# Shaping an antibody Fv against an EfeO-type cupredoxin-like protein

The target, an EfeO-type cupredoxin-like domain-containing protein from Pseudomonadota: MKKFLLLPLLLSASLPALADTPTFEITIKDHQFNPAHLEIPAHQQVKLVVKNLDDTAEEFEGEDFHAEKVVAGNSQITVLVGPFGPGEFEFFGEFHEDTAQGSLIVK

The starting Fv: VH: QITLKESGPTLVKPTQTLTLTCTFSGFSLSTKGVIYSWIRQPPGKALEWLASIFSSDRTKNNPSLKSRLTVTKDTSKNQVVLTMTNMDPVDTATYYCARTRAPGRDLTGMDVWGQGTLVTVSS VL: DIQMTQSPSSLSTSVGDRVTITCRASQGINNFLAWYQQKPGKAPKLLIYAASKLQSGVASRFSGSGSGTDFTFTISSLQPEDVATYFCQQIQERPWTFGQGTKLEIK

A model of the two together, with the target as the first chain:
Amino acid sequence: MKKFLLLPLLLSASLPALADTPTFEITIKDHQFNPAHLEIPAHQQVKLVVKNLDDTAEEFEGEDFHAEKVVAGNSQITVLVGPFGPGEFEFFGEFHEDTAQGSLIVK
Amino acid sequence: QITLKESGPTLVKPTQTLTLTCTFSGFSLSTKGVIYSWIRQPPGKALEWLASIFSSDRTKNNPSLKSRLTVTKDTSKNQVVLTMTNMDPVDTATYYCARTRAPGRDLTGMDVWGQGTLVTVSS
Amino acid sequence: DIQMTQSPSSLSTSVGDRVTITCRASQGINNFLAWYQQKPGKAPKLLIYAASKLQSGVASRFSGSGSGTDFTFTISSLQPEDVATYFCQQIQERPWTFGQGTKLEIK
Repeated sequence: MKKFLLLPLLLSASLPALADTPTFEITIKDHQFNPAHLEIPAHQQVKLVVKNLDDTAEEFEGEDFHAEKVVAGNSQITVLVGPFGPGEFEFFGEFHEDTAQGSLIVK
Repeated sequence: QITLKESGPTLVKPTQTLTLTCTFSGFSLSTKGVIYSWIRQPPGKALEWLASIFSSDRTKNNPSLKSRLTVTKDTSKNQVVLTMTNMDPVDTATYYCARTRAPGRDLTGMDVWGQGTLVTVSS
Repeated sequence: DIQMTQSPSSLSTSVGDRVTITCRASQGINNFLAWYQQKPGKAPKLLIYAASKLQSGVASRFSGSGSGTDFTFTISSLQPEDVATYFCQQIQERPWTFGQGTKLEIK
């Protein structure tokens, strides 16, 4: 008696087409963030463009979303954030922490 | 003239705690836009960043050593202090303190270094 | 962590020769790269910062170029006093990391 060997069919699920990543802008001027409180959508990755309009370097820092990047004066950086559930996530400028403060409001 | 000088023990036994002091001359630790760092170099090996303290007193530690490192700053004494717990022979290295500035659009890298102090951890 | 890979690990050449040392970052670091010289028993000395800016008091035969991941350090005409080990370092994000060094010798 020969046993029928049923080989399991491996179904390769194709990845869904990637949706466009929403892009949000934060500016630094006079060592302050604008907007200081930025709303972003929950449960999807977003791209933050941090533009430094000051003449001096700054470090954009958000520990809860693992950002620790230096941005040169009159330059910009891009930071990928999330996906996260709803909440508020602080960020600050490491070289001007007393004035450069803000948060991401995830809704 | 700006100078940095490391001081502390040169011989430490395994499991002991190392305390190193960096003394600054020629500028104030209250200066904004300055980062003070500890770096080590094992004999014949690459430099390794250990920790930094900012003008705000916020500190950042190398994740590989995070729980072993404490950095403090005493502005009145112009001193930055590194404490490193549970020393091991692999921690034998020359320890440096250094300064990084943001005087304009770009960070300077580490523009002033101490002379370094060799710390030997005997087995 | 961002790994910094230098090439070559050692170099032996003649006085007056052009010297080229390369450094590659495992991910983009914009222009946040520094070059150091270290002589035996001495602390490192900053030569180049922001990939291409010459530190004050540093001889003009030293130069740097590059951005992103690929960086080059050049000595236009090697002098006897340039015998040293040379290191790159990234300061885009922590942990700040160094290349393994290039030992430069005179034939």

The target site combines an acidic patch (Glu59, Glu61, Glu63, Glu68), a hydrophobic stretch from Val70 to Ala72, and a loop presenting Phe95 among more acidic residues. Numbering runs sequentially along each chain, without an antibody scheme. All structures and outcomes here are computed, not measured. Each round modifies the parent sequence, meaning the best design so far.

## The acidic patch and the Phe95 loop

Round 1 combines heavy-chain K60E with light-chain F32Y. Lys60 forms salt bridges with target Glu61, Glu63 and Glu68, while Phe32 lies across target Val70, Val71 and Ala72. The variant scores below the parent sequence and has no reliable pose. Charge repulsion is a likely cause, though the tyrosine's effect cannot be separated.

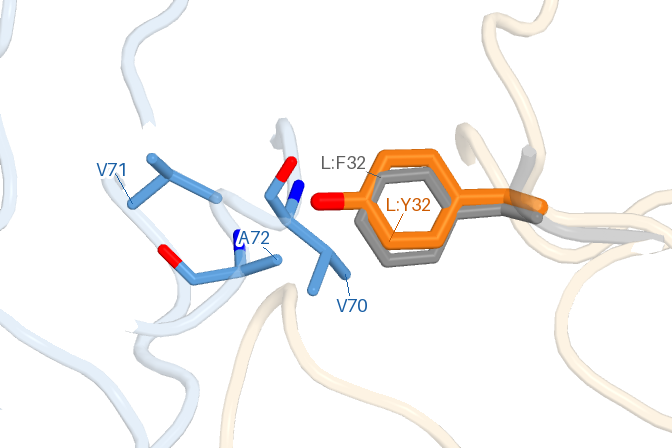
Light-chain F32Y overlaid on the parent pose, with the old side chain gray, the new one orange, and target Val70, Val71 and Ala72 blue. Each close-up shows one of several predicted models, with close polar atoms joined by dashes; the text follows the consensus of the predictions, so the two can differ.

Round 2 tries heavy-chain I35Y and F54R with light-chain F32R. Ile35 and Phe54 both touch target Phe95, and Phe32 covers the hydrophobic stretch. This is expected to reduce affinity. The binding geometry is uncertain, but arginines probably make poor substitutes for rings against these nonpolar surfaces.

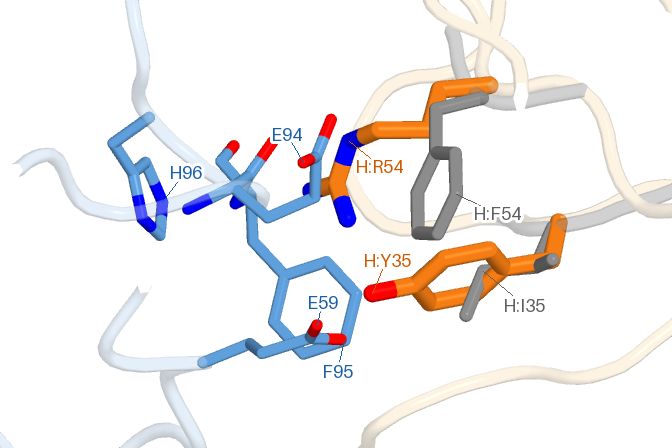
Heavy-chain F54R and I35Y overlaid on the parent pose, near target Glu59, Glu94, Phe95 and His96.

Round 3 makes heavy-chain I35V, K60F and L107V. Ile35 meets target Phe95, Lys60 faces the acidic patch, and Leu107 spans target Val70 and Phe95. The result is a poorer predicted binder that cannot be placed reliably. Losing a positive charge while shortening hydrophobic side chains may cost both attraction and packing.

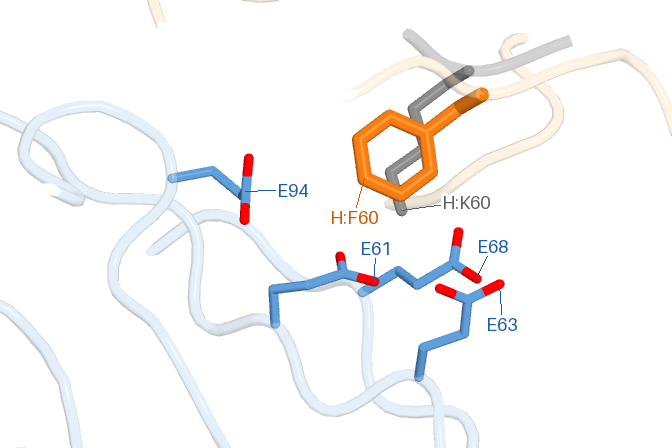
Heavy-chain K60F beside target Glu61, Glu63, Glu68 and Glu94.

Round 4 pairs heavy-chain F54Y, at the ring against target Glu94 and Phe95, with light-chain F32W over the hydrophobic stretch. The pair is expected to enhance affinity and is carried forward. Tyr54 keeps the packing and adds a hydrogen bond to target Glu59, while Trp32 gives up target Val71. The hydroxyl looks like the useful addition, although the swaps arrive together.

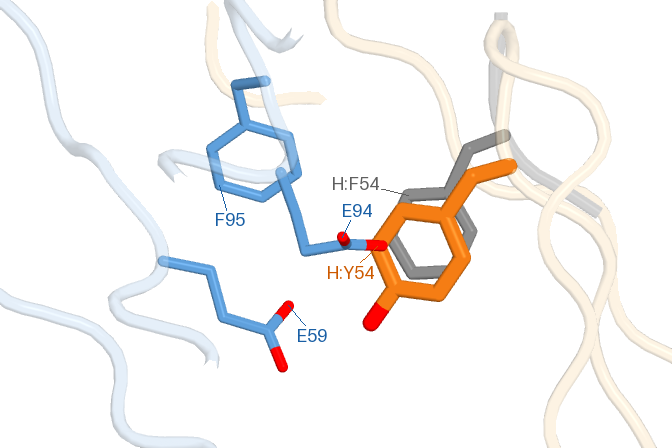
Heavy-chain F54Y with target Glu59, Glu94 and Phe95.

Round 5 introduces heavy-chain K32N and G33L. Lys32 forms a salt bridge with target Asp98, and Gly33 grazes target Phe95. The swaps are predicted to destabilize the complex. Without a dependable pose, the lost charge and crowding by leucine are only possible explanations.

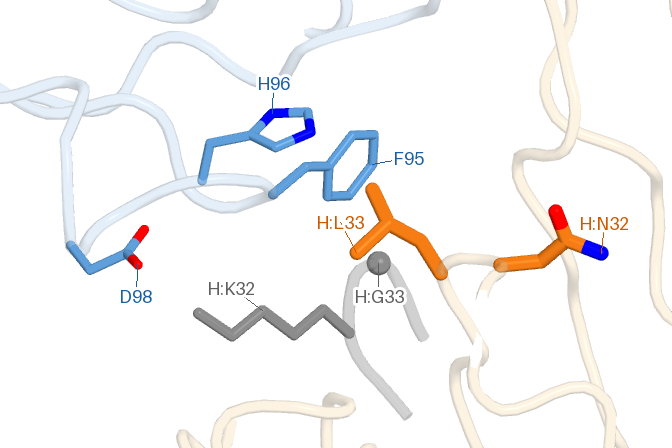
Heavy-chain G33L and K32N near target Phe95, His96 and Asp98.

## CDR-H3 and CDR-L1 around target Ala72

Round 6 combines heavy-chain R105G with light-chain W32N. Arg105 makes backbone hydrogen bonds with target Asp55 and Gly73, and Trp32 rests on target Val70 and Ala72. The variant scores far below the parent sequence, with no clear binding mode. Glycine may loosen the loop, and asparagine offers little hydrophobic cover.

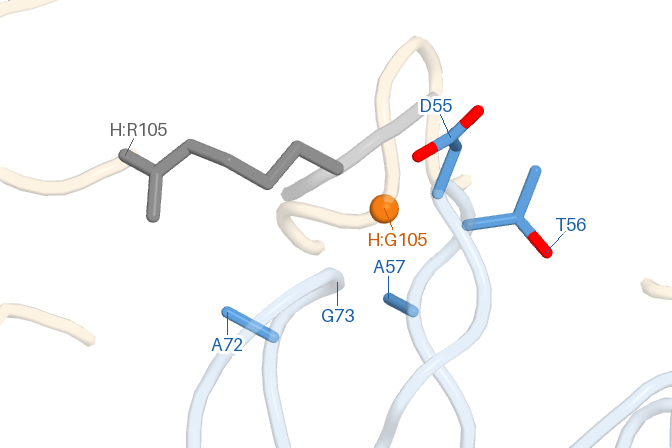
Heavy-chain R105G overlaid on the parent pose, near target Asp55, Ala72 and Gly73.

Round 7 makes heavy-chain D106Y with light-chain N30Q and W32F. Asp106 only brushes target Ala57 and Ala72, Asn30 has no lasting contact, and Trp32 touches target Val70 and Ala72. This far better predicted binder becomes the parent sequence. Tyr106 packs against target Ala72, Gln30 hydrogen-bonds to the target Gln76 backbone, and Phe32 recovers target Val71. Light-chain Gln92 also gains a backbone hydrogen bond with target Val70. Together, these suggest a closer fit around the hydrophobic stretch.

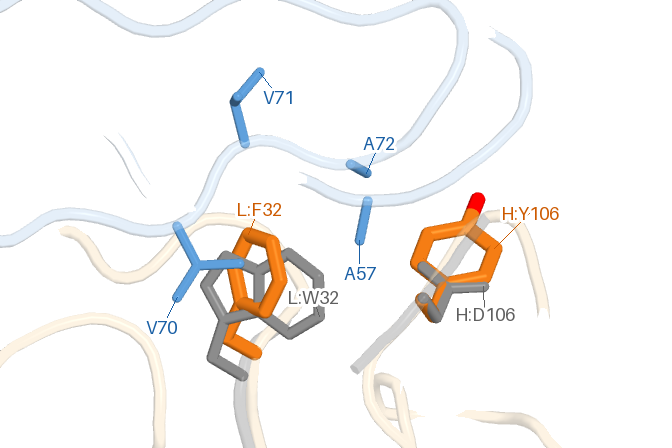
Light-chain W32F and heavy-chain D106Y with target Ala57, Val70, Val71 and Ala72.

## The surroundings of target Glu59 and Phe95

Round 8 tries heavy-chain Y54F, P103S and Y106N with light-chain Q30E. Tyr54 bonds to target Glu59, Tyr106 touches target Ala72, and Gln30 reaches target Gln76; Pro103 has no regular partner. The set is expected to reduce affinity sharply. Both hydrogen bonds disappear, Asn106 only skims the surface, and heavy-chain Gly104 loses its backbone bond to target Ala57. These losses probably add up.

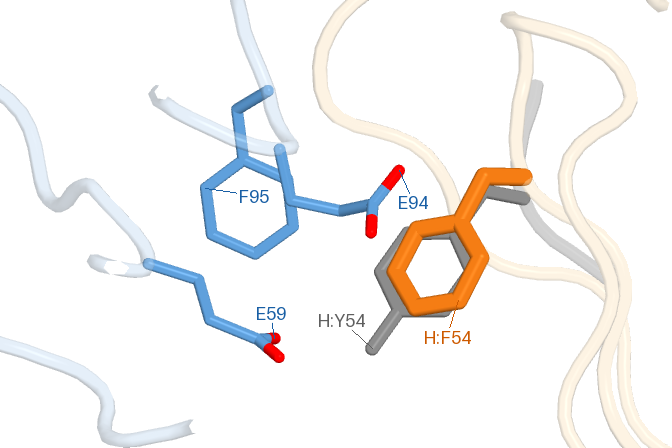
Heavy-chain Y54F beside target Glu59, Glu94 and Phe95.

Round 9 pairs heavy-chain Y54H with light-chain Q30N, changing the partners of target Glu59 and Gln76. It scores far below the parent sequence. His54 bonds to the target Glu94 backbone but leaves Glu59 and Phe95, Asn30 loses contact, and heavy-chain Arg58 loses its salt bridge to target Glu94. Both replacements seem too short for the original interactions.

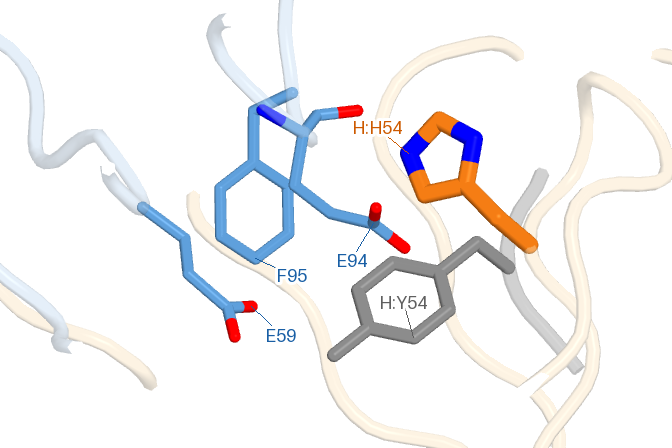
Heavy-chain Y54H with target Glu59, Glu94 and Phe95.

Round 10 makes heavy-chain I35V and Y106I, at residues touching target Phe95 and Ala72, respectively. The pair is predicted to destabilize the complex greatly and yields no trustworthy pose. The smaller side chains may leave gaps at both surfaces.

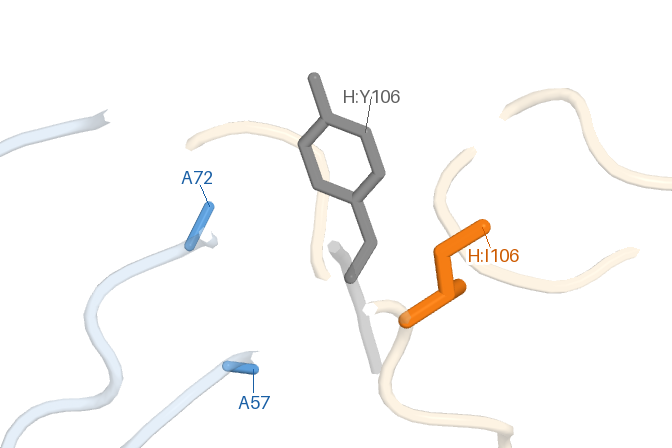
Heavy-chain Y106I near target Ala57 and Ala72.

Round 11 combines heavy-chain Y54L with light-chain F32P, replacing the ring by target Glu59 and Phe95 and the ring on the hydrophobic stretch. This is a far poorer predicted binder. Leu54 still packs against target Glu94 and Phe95 but cannot hydrogen-bond to Glu59, and Pro32 makes no sustained contact. Either loss could matter.

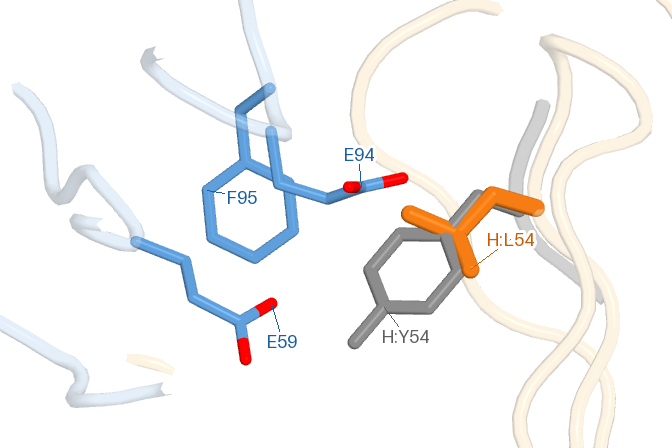
Heavy-chain Y54L beside target Glu59, Glu94 and Phe95.

Round 12 brings heavy-chain Y54H, R105K and Y106D together with light-chain F32V. The old residues contact target Glu59, Gly73, Ala72 and the hydrophobic stretch, respectively. The variant scores below the parent sequence. His54 again misses target Glu59, Lys105 leaves target Gly73, and Val32 reaches only target Val70. New bonds to the target backbone from Asp106 and light-chain Gln30 may explain why the drop is smaller than in round 9.

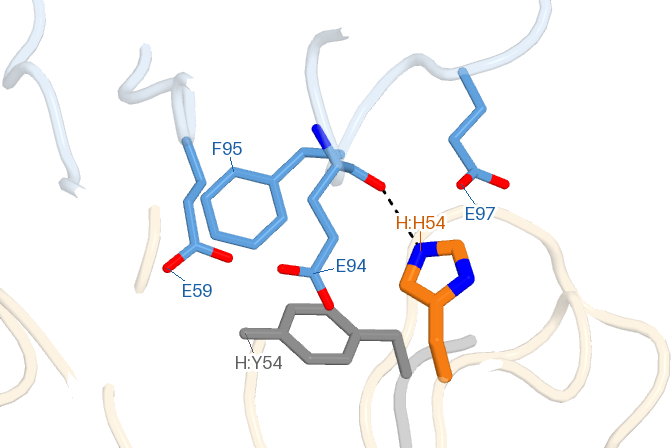
Heavy-chain Y54H with target Glu59, Glu94, Phe95 and Glu97.

Round 13 tries heavy-chain I35T and S56D. Ile35 rests against target Phe95, and Ser56 lightly touches target Glu94 and Glu97. A large reduction in affinity is expected. Thr35 hardly reaches Phe95, and Asp56 sits close to Glu97, suggesting weaker packing compounded by repulsion.

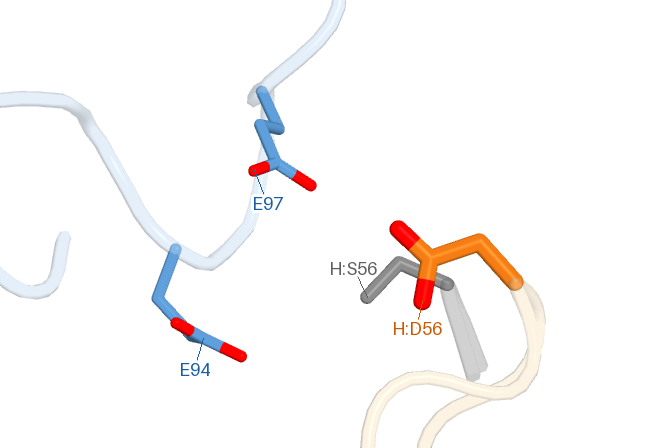
Heavy-chain S56D near target Glu94 and Glu97.

## The heavy-chain loops and the rim of the site

Round 14 makes heavy-chain G33E and P103S, where neither old residue holds a steady contact. The pair is predicted to stabilize the complex and is kept. Glu33 packs against and hydrogen-bonds to target His96, while Ser103 grazes target Thr56. The histidine contact is the more plausible contributor, though it is not isolated.

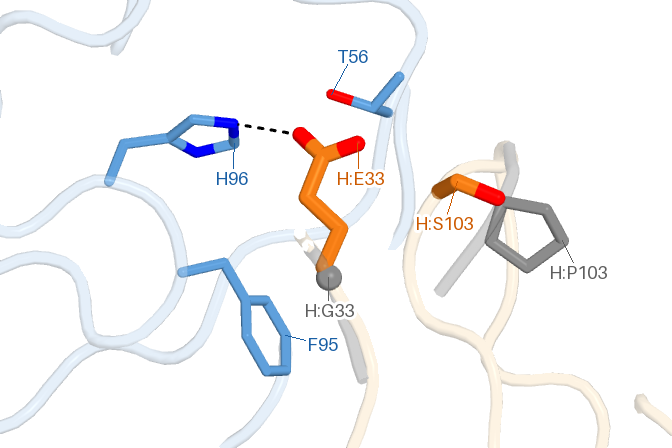
Heavy-chain G33E and P103S with target Thr56, Phe95 and His96.

Round 15 introduces heavy-chain G104N and L107Y. Gly104 shares a backbone hydrogen bond with target Ala57, and Leu107 sits against target Val70 and Phe95. The variant scores far below the parent sequence. Yet those contacts persist, and Tyr107 adds a bond to target Glu59, so the local contacts do not explain the drop. Light-chain Glu93 loses its salt bridge to target Lys69, perhaps because the added bulk shifts the fit.

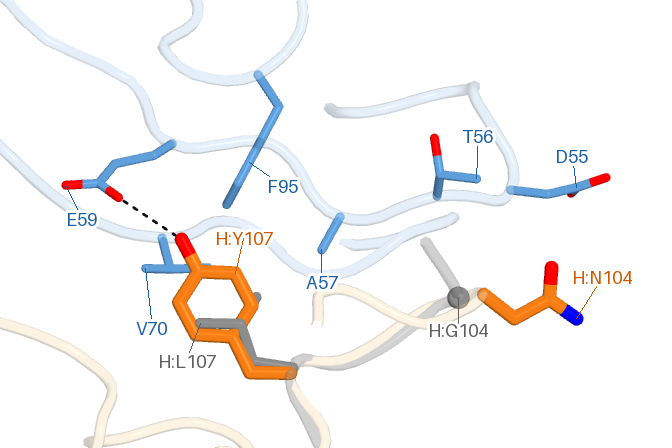
Heavy-chain L107Y and G104N near target Ala57, Glu59, Val70 and Phe95.

Round 16 combines heavy-chain I35L, R101Q and R105K with light-chain A51T. Ile35 touches target Phe95 and Arg105 bonds to target Gly73; Arg101 and Ala51 have no consistent target partner. This is a better predicted binder, and all the swaps carry forward. Leu35 and Lys105 preserve the old contacts. Heavy-chain Lys60 gains a salt bridge to target Glu63, while light-chain Arg94 loses one to target Glu68. The contacts offer no clear explanation.

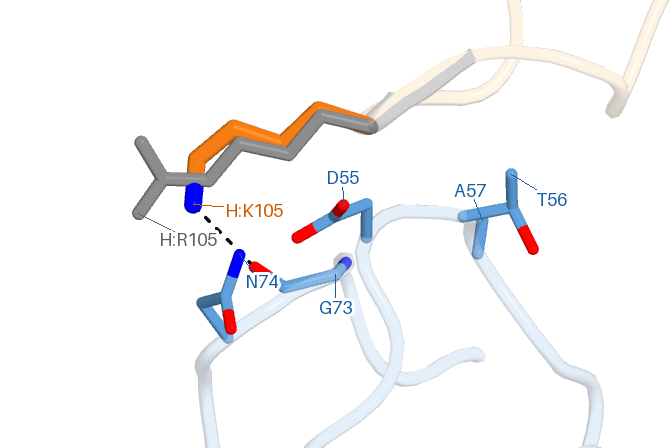
Heavy-chain R105K near target Asp55, Thr56, Ala57, Gly73 and Asn74.

Round 17 tries heavy-chain S56N and Y106I with light-chain F32L. Ser56 brushes target Glu94 and Glu97, Tyr106 meets target Ala72, and Phe32 covers the hydrophobic stretch. The set is expected to reduce affinity greatly. Asn56 gains a hydrogen bond to target Glu97, but Ile106 loses contact and Leu32 misses target Val71. The lost aromatic packing probably outweighs the new polar contacts.

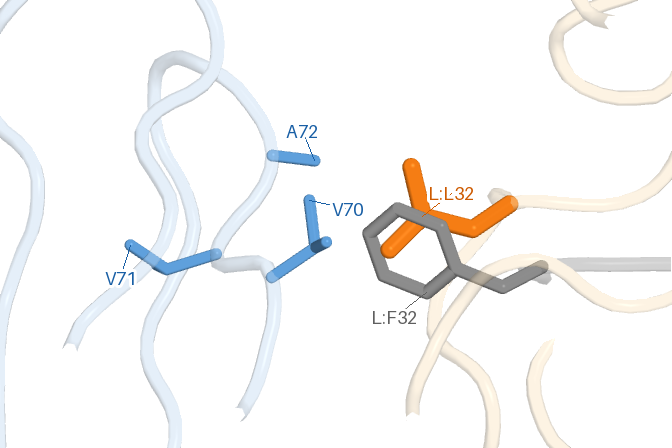
Light-chain F32L with target Val70, Val71 and Ala72.

## What the site wants from a binder

The best design comes from round 16 and scores far above the start. It carries heavy-chain G33E, I35L, F54Y, R101Q, P103S, R105K and D106Y, plus light-chain N30Q and A51T.

Its sequence: VH: QITLKESGPTLVKPTQTLTLTCTFSGFSLSTKEVLYSWIRQPPGKALEWLASIYSSDRTKNNPSLKSRLTVTKDTSKNQVVLTMTNMDPVDTATYYCARTQASGKYLTGMDVWGQGTLVTVSS VL: DIQMTQSPSSLSTSVGDRVTITCRASQGIQNFLAWYQQKPGKAPKLLIYATSKLQSGVASRFSGSGSGTDFTFTISSLQPEDVATYFCQQIQERPWTFGQGTKLEIK

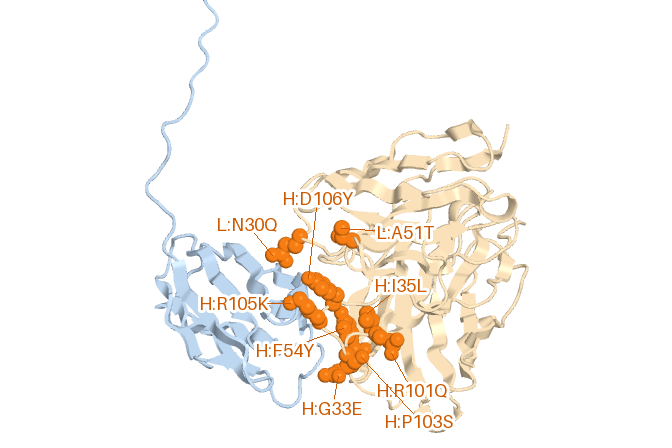
The final complex, with the target pale blue, the binder pale orange, and side chains that differ from the start as orange spheres.

Every round changes several residues, so preferences at single positions are inferences. Around target Phe95, the predictions favor heavy-chain leucine or isoleucine at 35, Leu107, and Tyr54, whose hydroxyl also reaches target Glu59. Over the hydrophobic stretch they favor the rings of light-chain Phe32 and heavy-chain Tyr106, with light-chain Gln30 long enough to reach the nearby target backbone.

Facing the target's acidic residues, the favored design keeps heavy-chain Lys32, Arg58 and Lys60 and light-chain Arg94. Acidic side chains fit where they have a partner, as heavy-chain Glu33 does in target His96 and light-chain Glu93 in target Lys69. Heavy-chain Gly104 and lysine or arginine at 105 supply backbone hydrogen bonds.

The predictions disfavor negative charge at heavy-chain 56 or 60, smaller side chains at the main packing positions, and extra bulk at heavy-chain 104 and 107 together, even when it adds a hydrogen bond.